The target is a bacterial 4-oxalocrotonate tautomerase domain-containing protein.

Target sequence: MPVFQAHLPADRFTSEQKRALGAALPQALNDALGIPAEDQFVTINTHSPDELFLDPSYGDVQRTQDAVIITVLFTAERPLADKRALVQAIAENASVALGIGENDVFIALVPVPRENFSFGHGRLQLAPDVPLA

Starting nanobody binder, numbered sequentially along the chain like the target: QVQLVESGGGLVQAEGSLRLSCLVSGDVSDIRSMGWYRQAPGKQREFVARINFNGDTLYADSVRGRFTISKDNSKKTLYLQMGSLQPEDTAVYYCRLLASDEYWGQGTQVTVSS

Modelled complex:
Amino acid sequence: MPVFQAHLPADRFTSEQKRALGAALPQALNDALGIPAEDQFVTINTHSPDELFLDPSYGDVQRTQDAVIITVLFTAERPLADKRALVQAIAENASVALGIGENDVFIALVPVPRENFSFGHGRLQLAPDVPLA
Amino acid sequence: QVQLVESGGGLVQAEGSLRLSCLVSGDVSDIRSMGWYRQAPGKQREFVARINFNGDTLYADSVRGRFTISKDNSKKTLYLQMGSLQPEDTAVYYCRLLASDEYWGQGTQVTVSS
């Protein structure tokens, strides 16, 4: 049950592009790993120029003013092959959704312990009920 | 030991068609996706089209409606049917295969004359 957090520069993308991105990110999990696109959460956040700073050349990647950052919180540590597939799918899908180059798509994969998600009601629905051994 | 060999490039007039092929040699399992990228002189390599393991496709906006990606598992070959070609489509086209590792072909030149 992943959570996607997308951070975009303000006034560079239309409402249609943002909606396309909101669908494209869950679809990337299906494209890469076969995980259904349902049961996923996406936030799309826009930032003024003095609230978003992405290094223009870190890692020998040239970034434009259209650059975005996408963070993915997911429930398990995954093998490198899965992470590689996922970052490629996210880059491709976001590039198409926003009309930007893949050089402008910065991705962080953040594994989160399964029990660290509260779906609501102040409960940890995936935590075990059995006391510690 | 996995190799990707592109073919089918060449010189074509604007509005023409070409079909690119990418032959996969060697044993590879658990293919996650296969796709095409292209690189024009002085530009970064850009995404063209992808087909993932469940058969779903994705196209760059600049080629949607003109290009069709497909694969033939019995021949171990990925295809890109390119129609309504324009001078802006001139580039070296690269085949990519993603499994446990990432594999790239050497590229095939496509030149579209006006």
């Amino acid at each position: 049950m992943p959570v996607f957090q997308a951070h975009l520069p303000a006034d560079r993308f239309t409402s249609e592009q943002k909606r396309a991105l909101g669908a494209a990110l869950p679809q990337a999990l299906n494209d890469a790993l076969g995980i259904p696109a349902e049961d996923q959460f996406v936030t799309i956040n826009t930032h003024s120029p003095d609230e978003l700073f992405l290094d223009p050349s870190y890692g020998d990647v040239q970034r434009t003013q259209d650059a975005v950052i996408i963070t993915v919180l997911f429930t398990a540590e995954r093998p490198l092959a899965d992470k590689r597939a996922l970052v490629q799918a996210i880059a491709e899908n976001a590039s198409v959704a926003l009309g930007i180059g893949e050089n402008d798509v910065f991705i962080a994969l953040v594994p989160v312990p399964r029990e660290n998600f509260s779906f609501g009601h102040g409960r940890l629905q995936l935590a075990p009920d059995v006391p510690l051994a | 030991q996995v190799q990707l060999v592109e073919s089918g490039g060449g010189l074509v007039q604007a509005e023409g068609s070409l079909r690119l092929s990418c032959l996969v040699s060697g044993d590879v399992s658990d293919i996650r996706s296969m796709g095409w990228y292209r690189q024009a002189p002085g530009k970064q390599r850009e995404f063209v089209a992808r087909i993932n393991f469940n058969g779903d496709t994705l196209y760059a906006d600049s080629v949607r409606g003109r290009f069709t990606i497909s694969k033939d598992n019995s021949k171990k070959t990925l295809y890109l049917q390119m129609g309504s070609l324009q001078p802006e489509d001139t580039a070296v086209y690269y085949c990519r295969l993603l499994a446990s590792d990432e594999y790239w072909g050497q590229g095939t030149q496509v030149t579209v004359s006006s």

All structures and effects on binding here are predictions from modelling the interface, not measurements.

Owing to R to N at position 32, in the binder's CDR1, the predicted complex weakens. Neither version can be placed reliably on the target, so contacts offer no explanation. The starting design remains the reference.

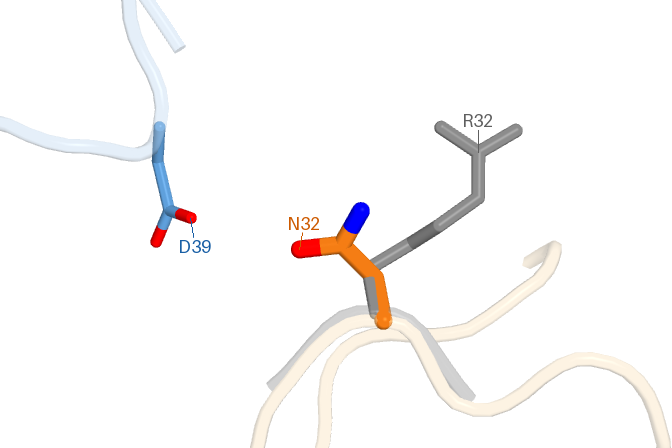
R to N at position 32 near target D39, with the old binder overlaid on the new pose (old side chain gray, new orange, target residues blue). In every panel, a dashed line is a polar contact in that particular model; only those that persist from model to model count as bonds in the text.

The variant with D to N at position 56, in CDR2, has much higher predicted affinity than the reference. The previously uncertain pose becomes defined, with binder N56 hydrogen bonding to target N30. Removing a negative charge near target D31 may also relieve repulsion. This variant becomes the reference.

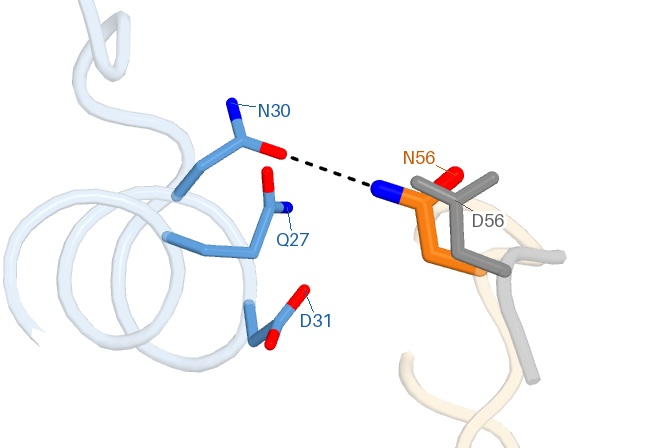
D to N at position 56, with target Q27, N30 and D31.

Introduced into the reference, L to I at position 58 in CDR2 greatly loosens predicted binding. Leucine rests against target E92, N93 and V96, whereas isoleucine no longer reaches E92. Branching closer to the backbone probably fits this surface poorly, and L58 stays.

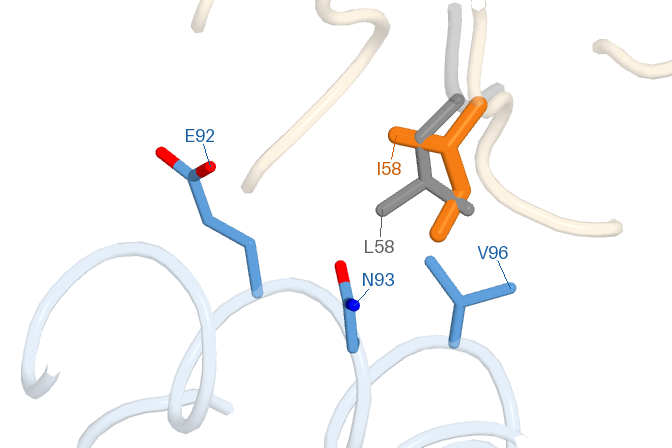
L to I at position 58, with target E92, N93 and V96.

There is reason to expect that F to Y at position 53, in CDR2, makes binding weaker. Phenylalanine lies against target L33. Tyrosine instead hydrogen bonds to the backbone of target N30 and G34, while binder N56 loses its bond to N30. The new polar contacts apparently do not repay what is lost.

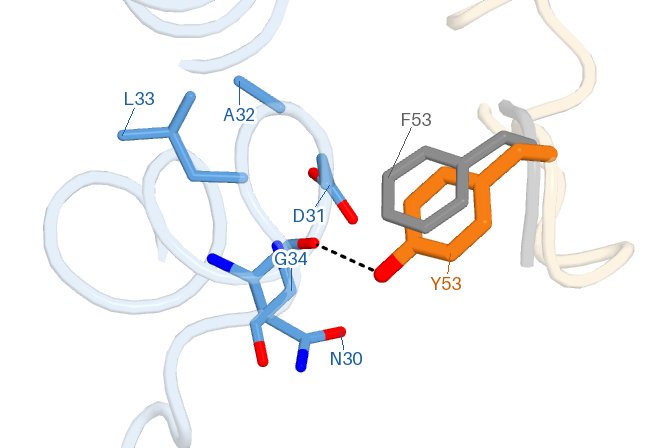
F to Y at position 53, with target N30 through G34.

With L to D at position 98, in CDR3, the modelled complex weakens sharply. Leucine covers target A85 and Q88, but with aspartate the pose becomes uncertain. Burying a charge against alanine's methyl group is a likely cost.

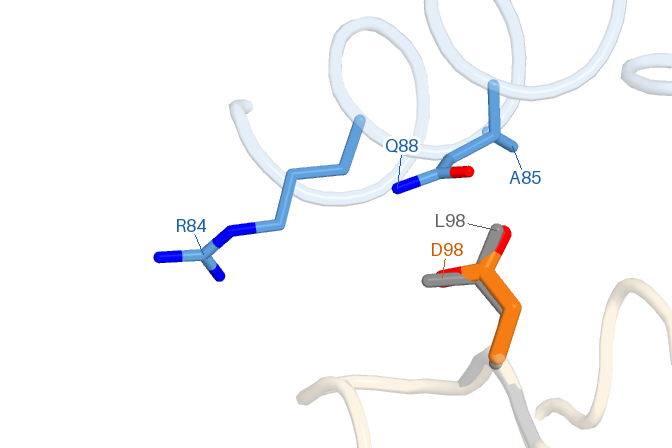
L to D at position 98, overlaid on the earlier pose, with target R84, A85 and Q88.

For the variant with R to F at position 32, predicted affinity is far lower. In the current reference, this arginine forms a salt bridge with target D82 and leans on A85. Phenylalanine cannot pair with the acid, which may be why no reliable pose emerges.

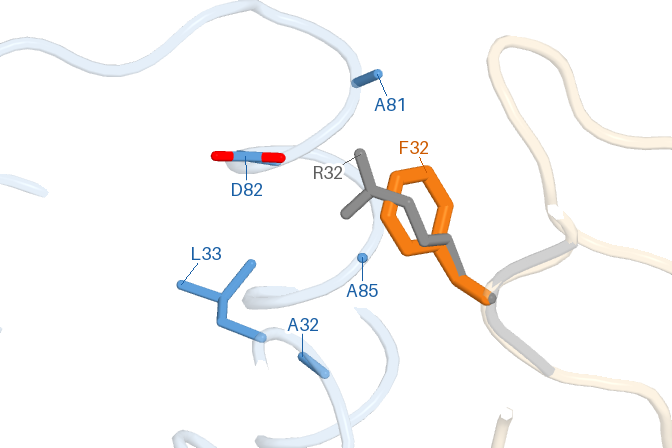
R to F at position 32, overlaid on the earlier pose, with target A32, L33, A81, D82 and A85.

Placed in the reference, L to Y at position 58 loosens predicted binding considerably. Leucine's fit against target E92, N93 and V96 gives way to an unsettled pose. Together with the isoleucine variant, this suggests a site particular about side-chain shape.

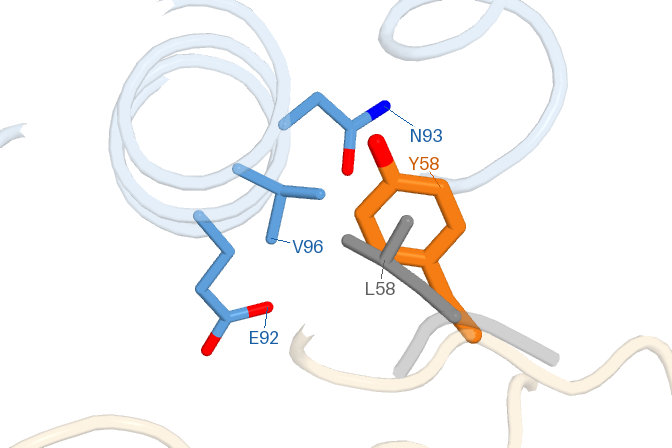
L to Y at position 58, with target E92, N93 and V96.

Changing R to Y at position 50, in CDR2, is expected to make binding much weaker. Arginine forms salt bridges with target D31 and E92 and a hydrogen bond to N93. With tyrosine the binder has no dependable placement, plausibly because these acids lose a positive partner.

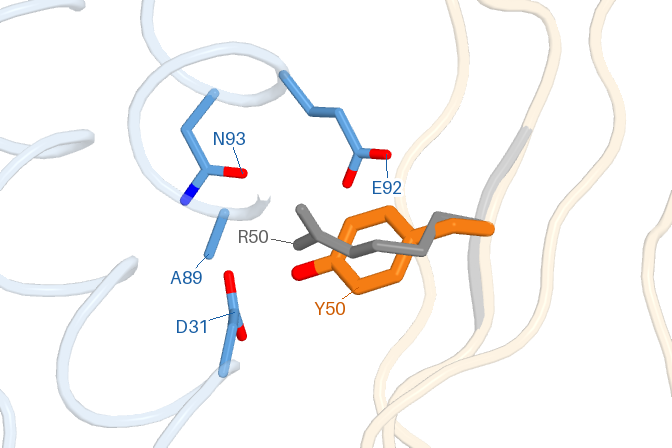
R to Y at position 50, overlaid on the earlier pose, with target D31, A89, E92 and N93.

As a result of R to K at position 50, the predicted complex weakens. Lysine keeps the links to target E92 and N93 but loses D31. Binder F53 now touches D31, and binder N54 bonds to the backbone of target N30, while binder N56 releases N30. Charge seems to preserve the pose, though the shorter side chain spans the acids less well here. R50 stays.

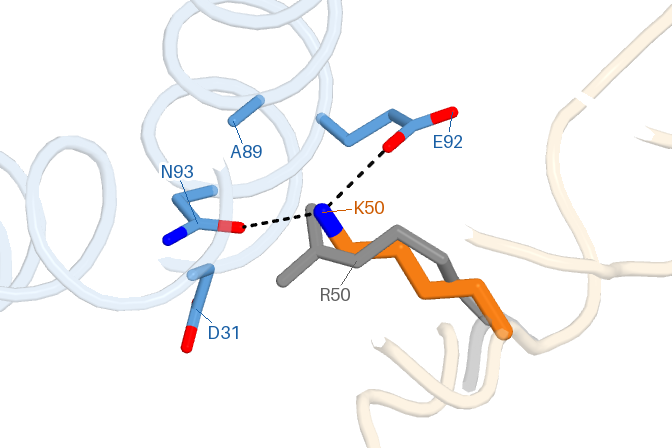
R to K at position 50, with target D31, A89, E92 and N93.

The variant carrying N to F at position 52, in CDR2, has far lower predicted affinity. Asparagine sits against target D31, hydrogen bonding to its side chain and backbone. A bulky ring can supply neither interaction, a likely reason the pose becomes unreliable.

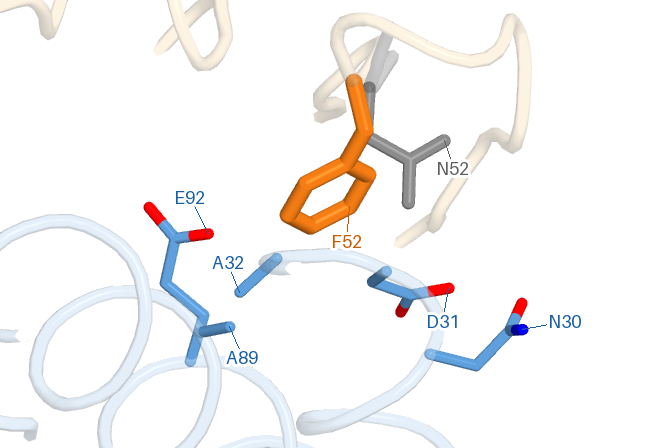
N to F at position 52, with target N30, D31, A32, A89 and E92.

Built into the reference, E to I at position 102 in the binder's CDR3 tightens predicted binding. A hydrogen bond to target Q88 is exchanged for nonpolar contact with the same residue. Binder framework residues Y37 and Q44 settle against target E92 and N103, respectively, while binder N54 and N56 lose their hydrogen bonds to target N30. Better packing and less negative charge facing an acid-rich surface may outweigh those losses. This variant becomes the reference.

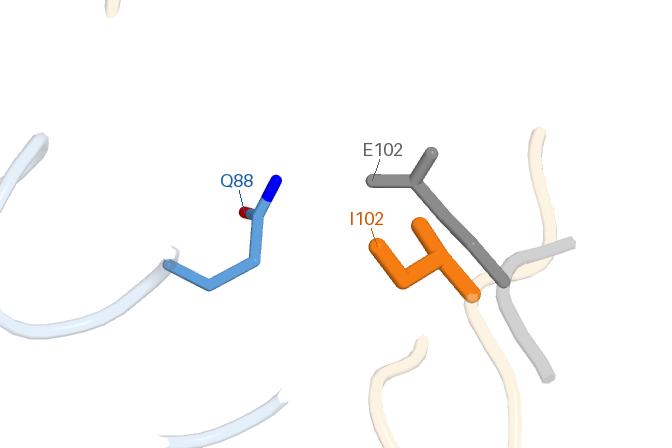
E to I at binder position 102, with target Q88.

The expectation for R to N at position 96, in the binder's CDR3, is much weaker binding. Arginine hydrogen bonds to target Q88 and forms a salt bridge with E92. Asparagine is short and neutral, which probably explains why the pose is no longer well defined.

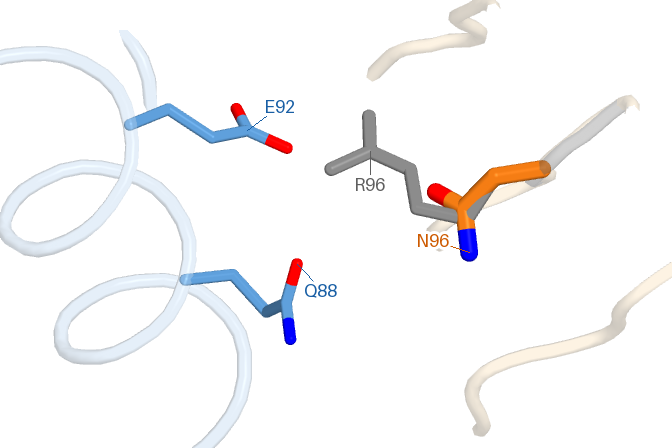
R to N at binder position 96, overlaid on the earlier pose, with target Q88 and E92.

Owing to L to V at position 98, the modelled complex strengthens. Valine touches target A85 and Q88 just as leucine does, so the contacts alone do not explain the gain. A more compact nonpolar group may sit more comfortably against this helix. This variant becomes the reference.

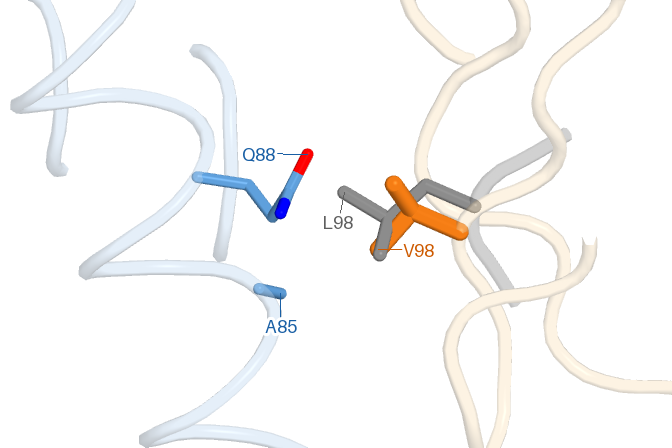
L to V at position 98, with target A85 and Q88.

Tried on the updated reference, R to K at position 50 gives similar predicted affinity. This time lysine retains the salt bridges to both target D31 and E92, along with the hydrogen bond to N93, and binder N54 gains a bond to target N30. Lysine thus appears adequate when it reaches both acids. The reference keeps R50.

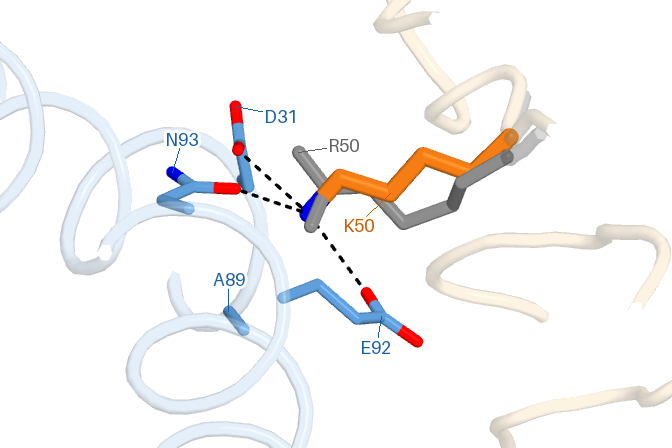
R to K at position 50, with target D31, A89, E92 and N93.

Introduced into the reference, Y to F at position 59 in CDR2 roughly preserves predicted binding. Either ring only grazes target V96, so the hydroxyl seems to matter little. Binder Q44 loses contact with target N103 at no evident cost. The mutation is not carried forward.

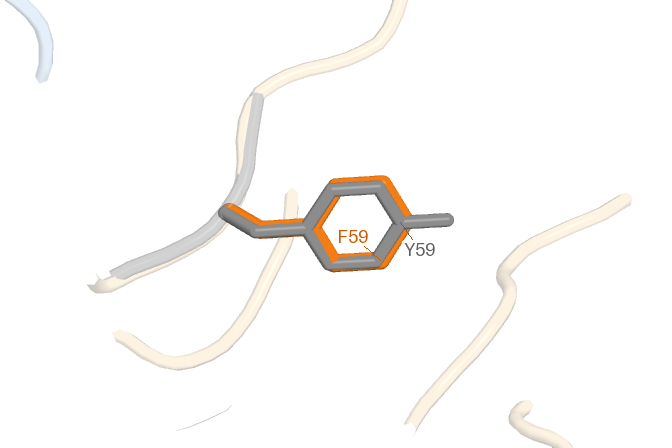
Y to F at position 59, with no target residue close enough to be drawn.

There is reason to expect that R to T at binder position 96 makes binding far weaker. Threonine makes no lasting contact in place of arginine's links to target Q88 and E92. Binder R32 also loses a hydrogen bond to the backbone of target A32, and binder V98 comes away from Q88. As with asparagine, the missing length and charge are the likely cause.

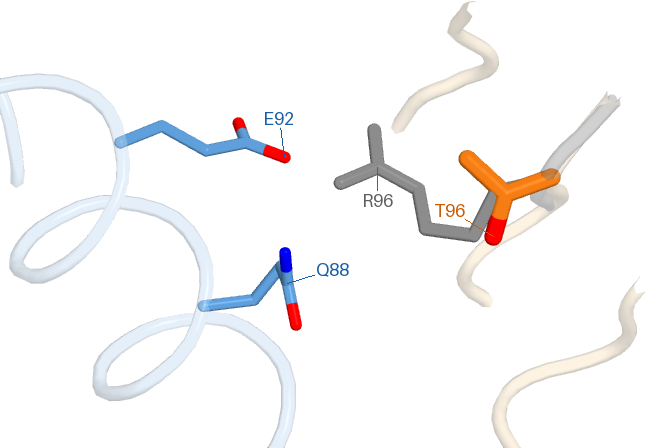
R to T at binder position 96, with target Q88 and E92.

With N to T at position 54, in CDR2, the predicted complex stays about as strong as before. Both side chains merely brush target N30. Binder N56 regains its hydrogen bond to N30 while binder Y37 loses its packing against target E92, changes that may offset each other. The reference is unchanged.

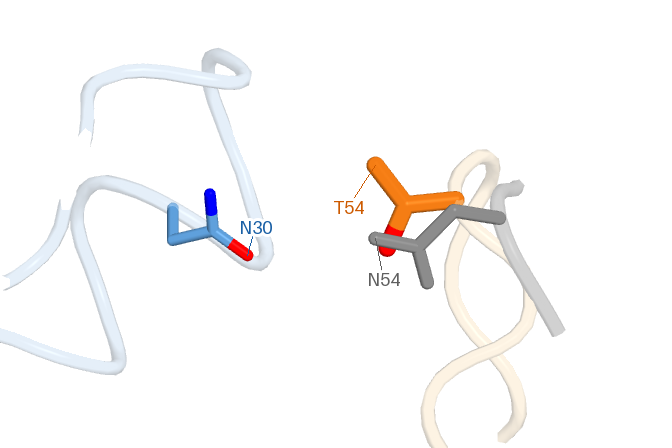
N to T at position 54, with target N30.

The best design overall combines D to N at position 56, L to V at position 98 and E to I at position 102. It has a confidently modelled interface and is predicted to bind far better than the starting design.

Final sequence: QVQLVESGGGLVQAEGSLRLSCLVSGDVSDIRSMGWYRQAPGKQREFVARINFNGNTLYADSVRGRFTISKDNSKKTLYLQMGSLQPEDTAVYYCRLVASDIYWGQGTQVTVSS

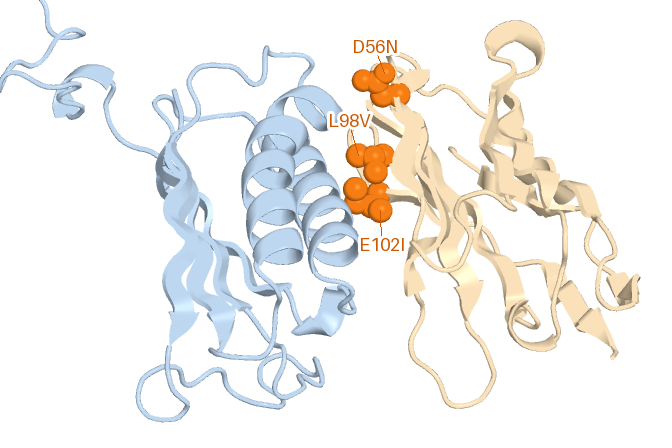
The whole final complex, with the target pale blue, the binder pale orange and side chains that differ from the start as orange spheres.

The predictions favor a binder that meets this largely helical surface with long, positively charged side chains opposite its acids. Binder R50 pairs with target D31 and E92, R96 with E92, and R32 with D82. Every neutral replacement tried at these positions lowers predicted affinity, and lysine at 50 matches arginine only in the variant where it reaches both acids. Binder N52 supplies a small hydrogen-bonding group for target D31.

Around these charges, the models favor nonpolar groups of particular shapes: leucine at binder position 58 against target E92, N93 and V96, valine at 98 against A85 and Q88, isoleucine at 102 against Q88, and phenylalanine at 53 beside G34. The final model also places binder Y37 against target E92 and E102, binder F47 against target E92 and V96, and binder D101 in a salt bridge with target R84, although none of these binder positions is varied.

The predictions argue against acids at binder positions 56, 98 and 102, aromatic rings at 32, 50, 52 and 58, isoleucine at 58, tyrosine at 53, and short neutral side chains at 96. Neutral asparagine is preferred at 56 even though its hydrogen bond comes and goes, while the peripheral positions 54 and 59 tolerate the conservative mutations tried.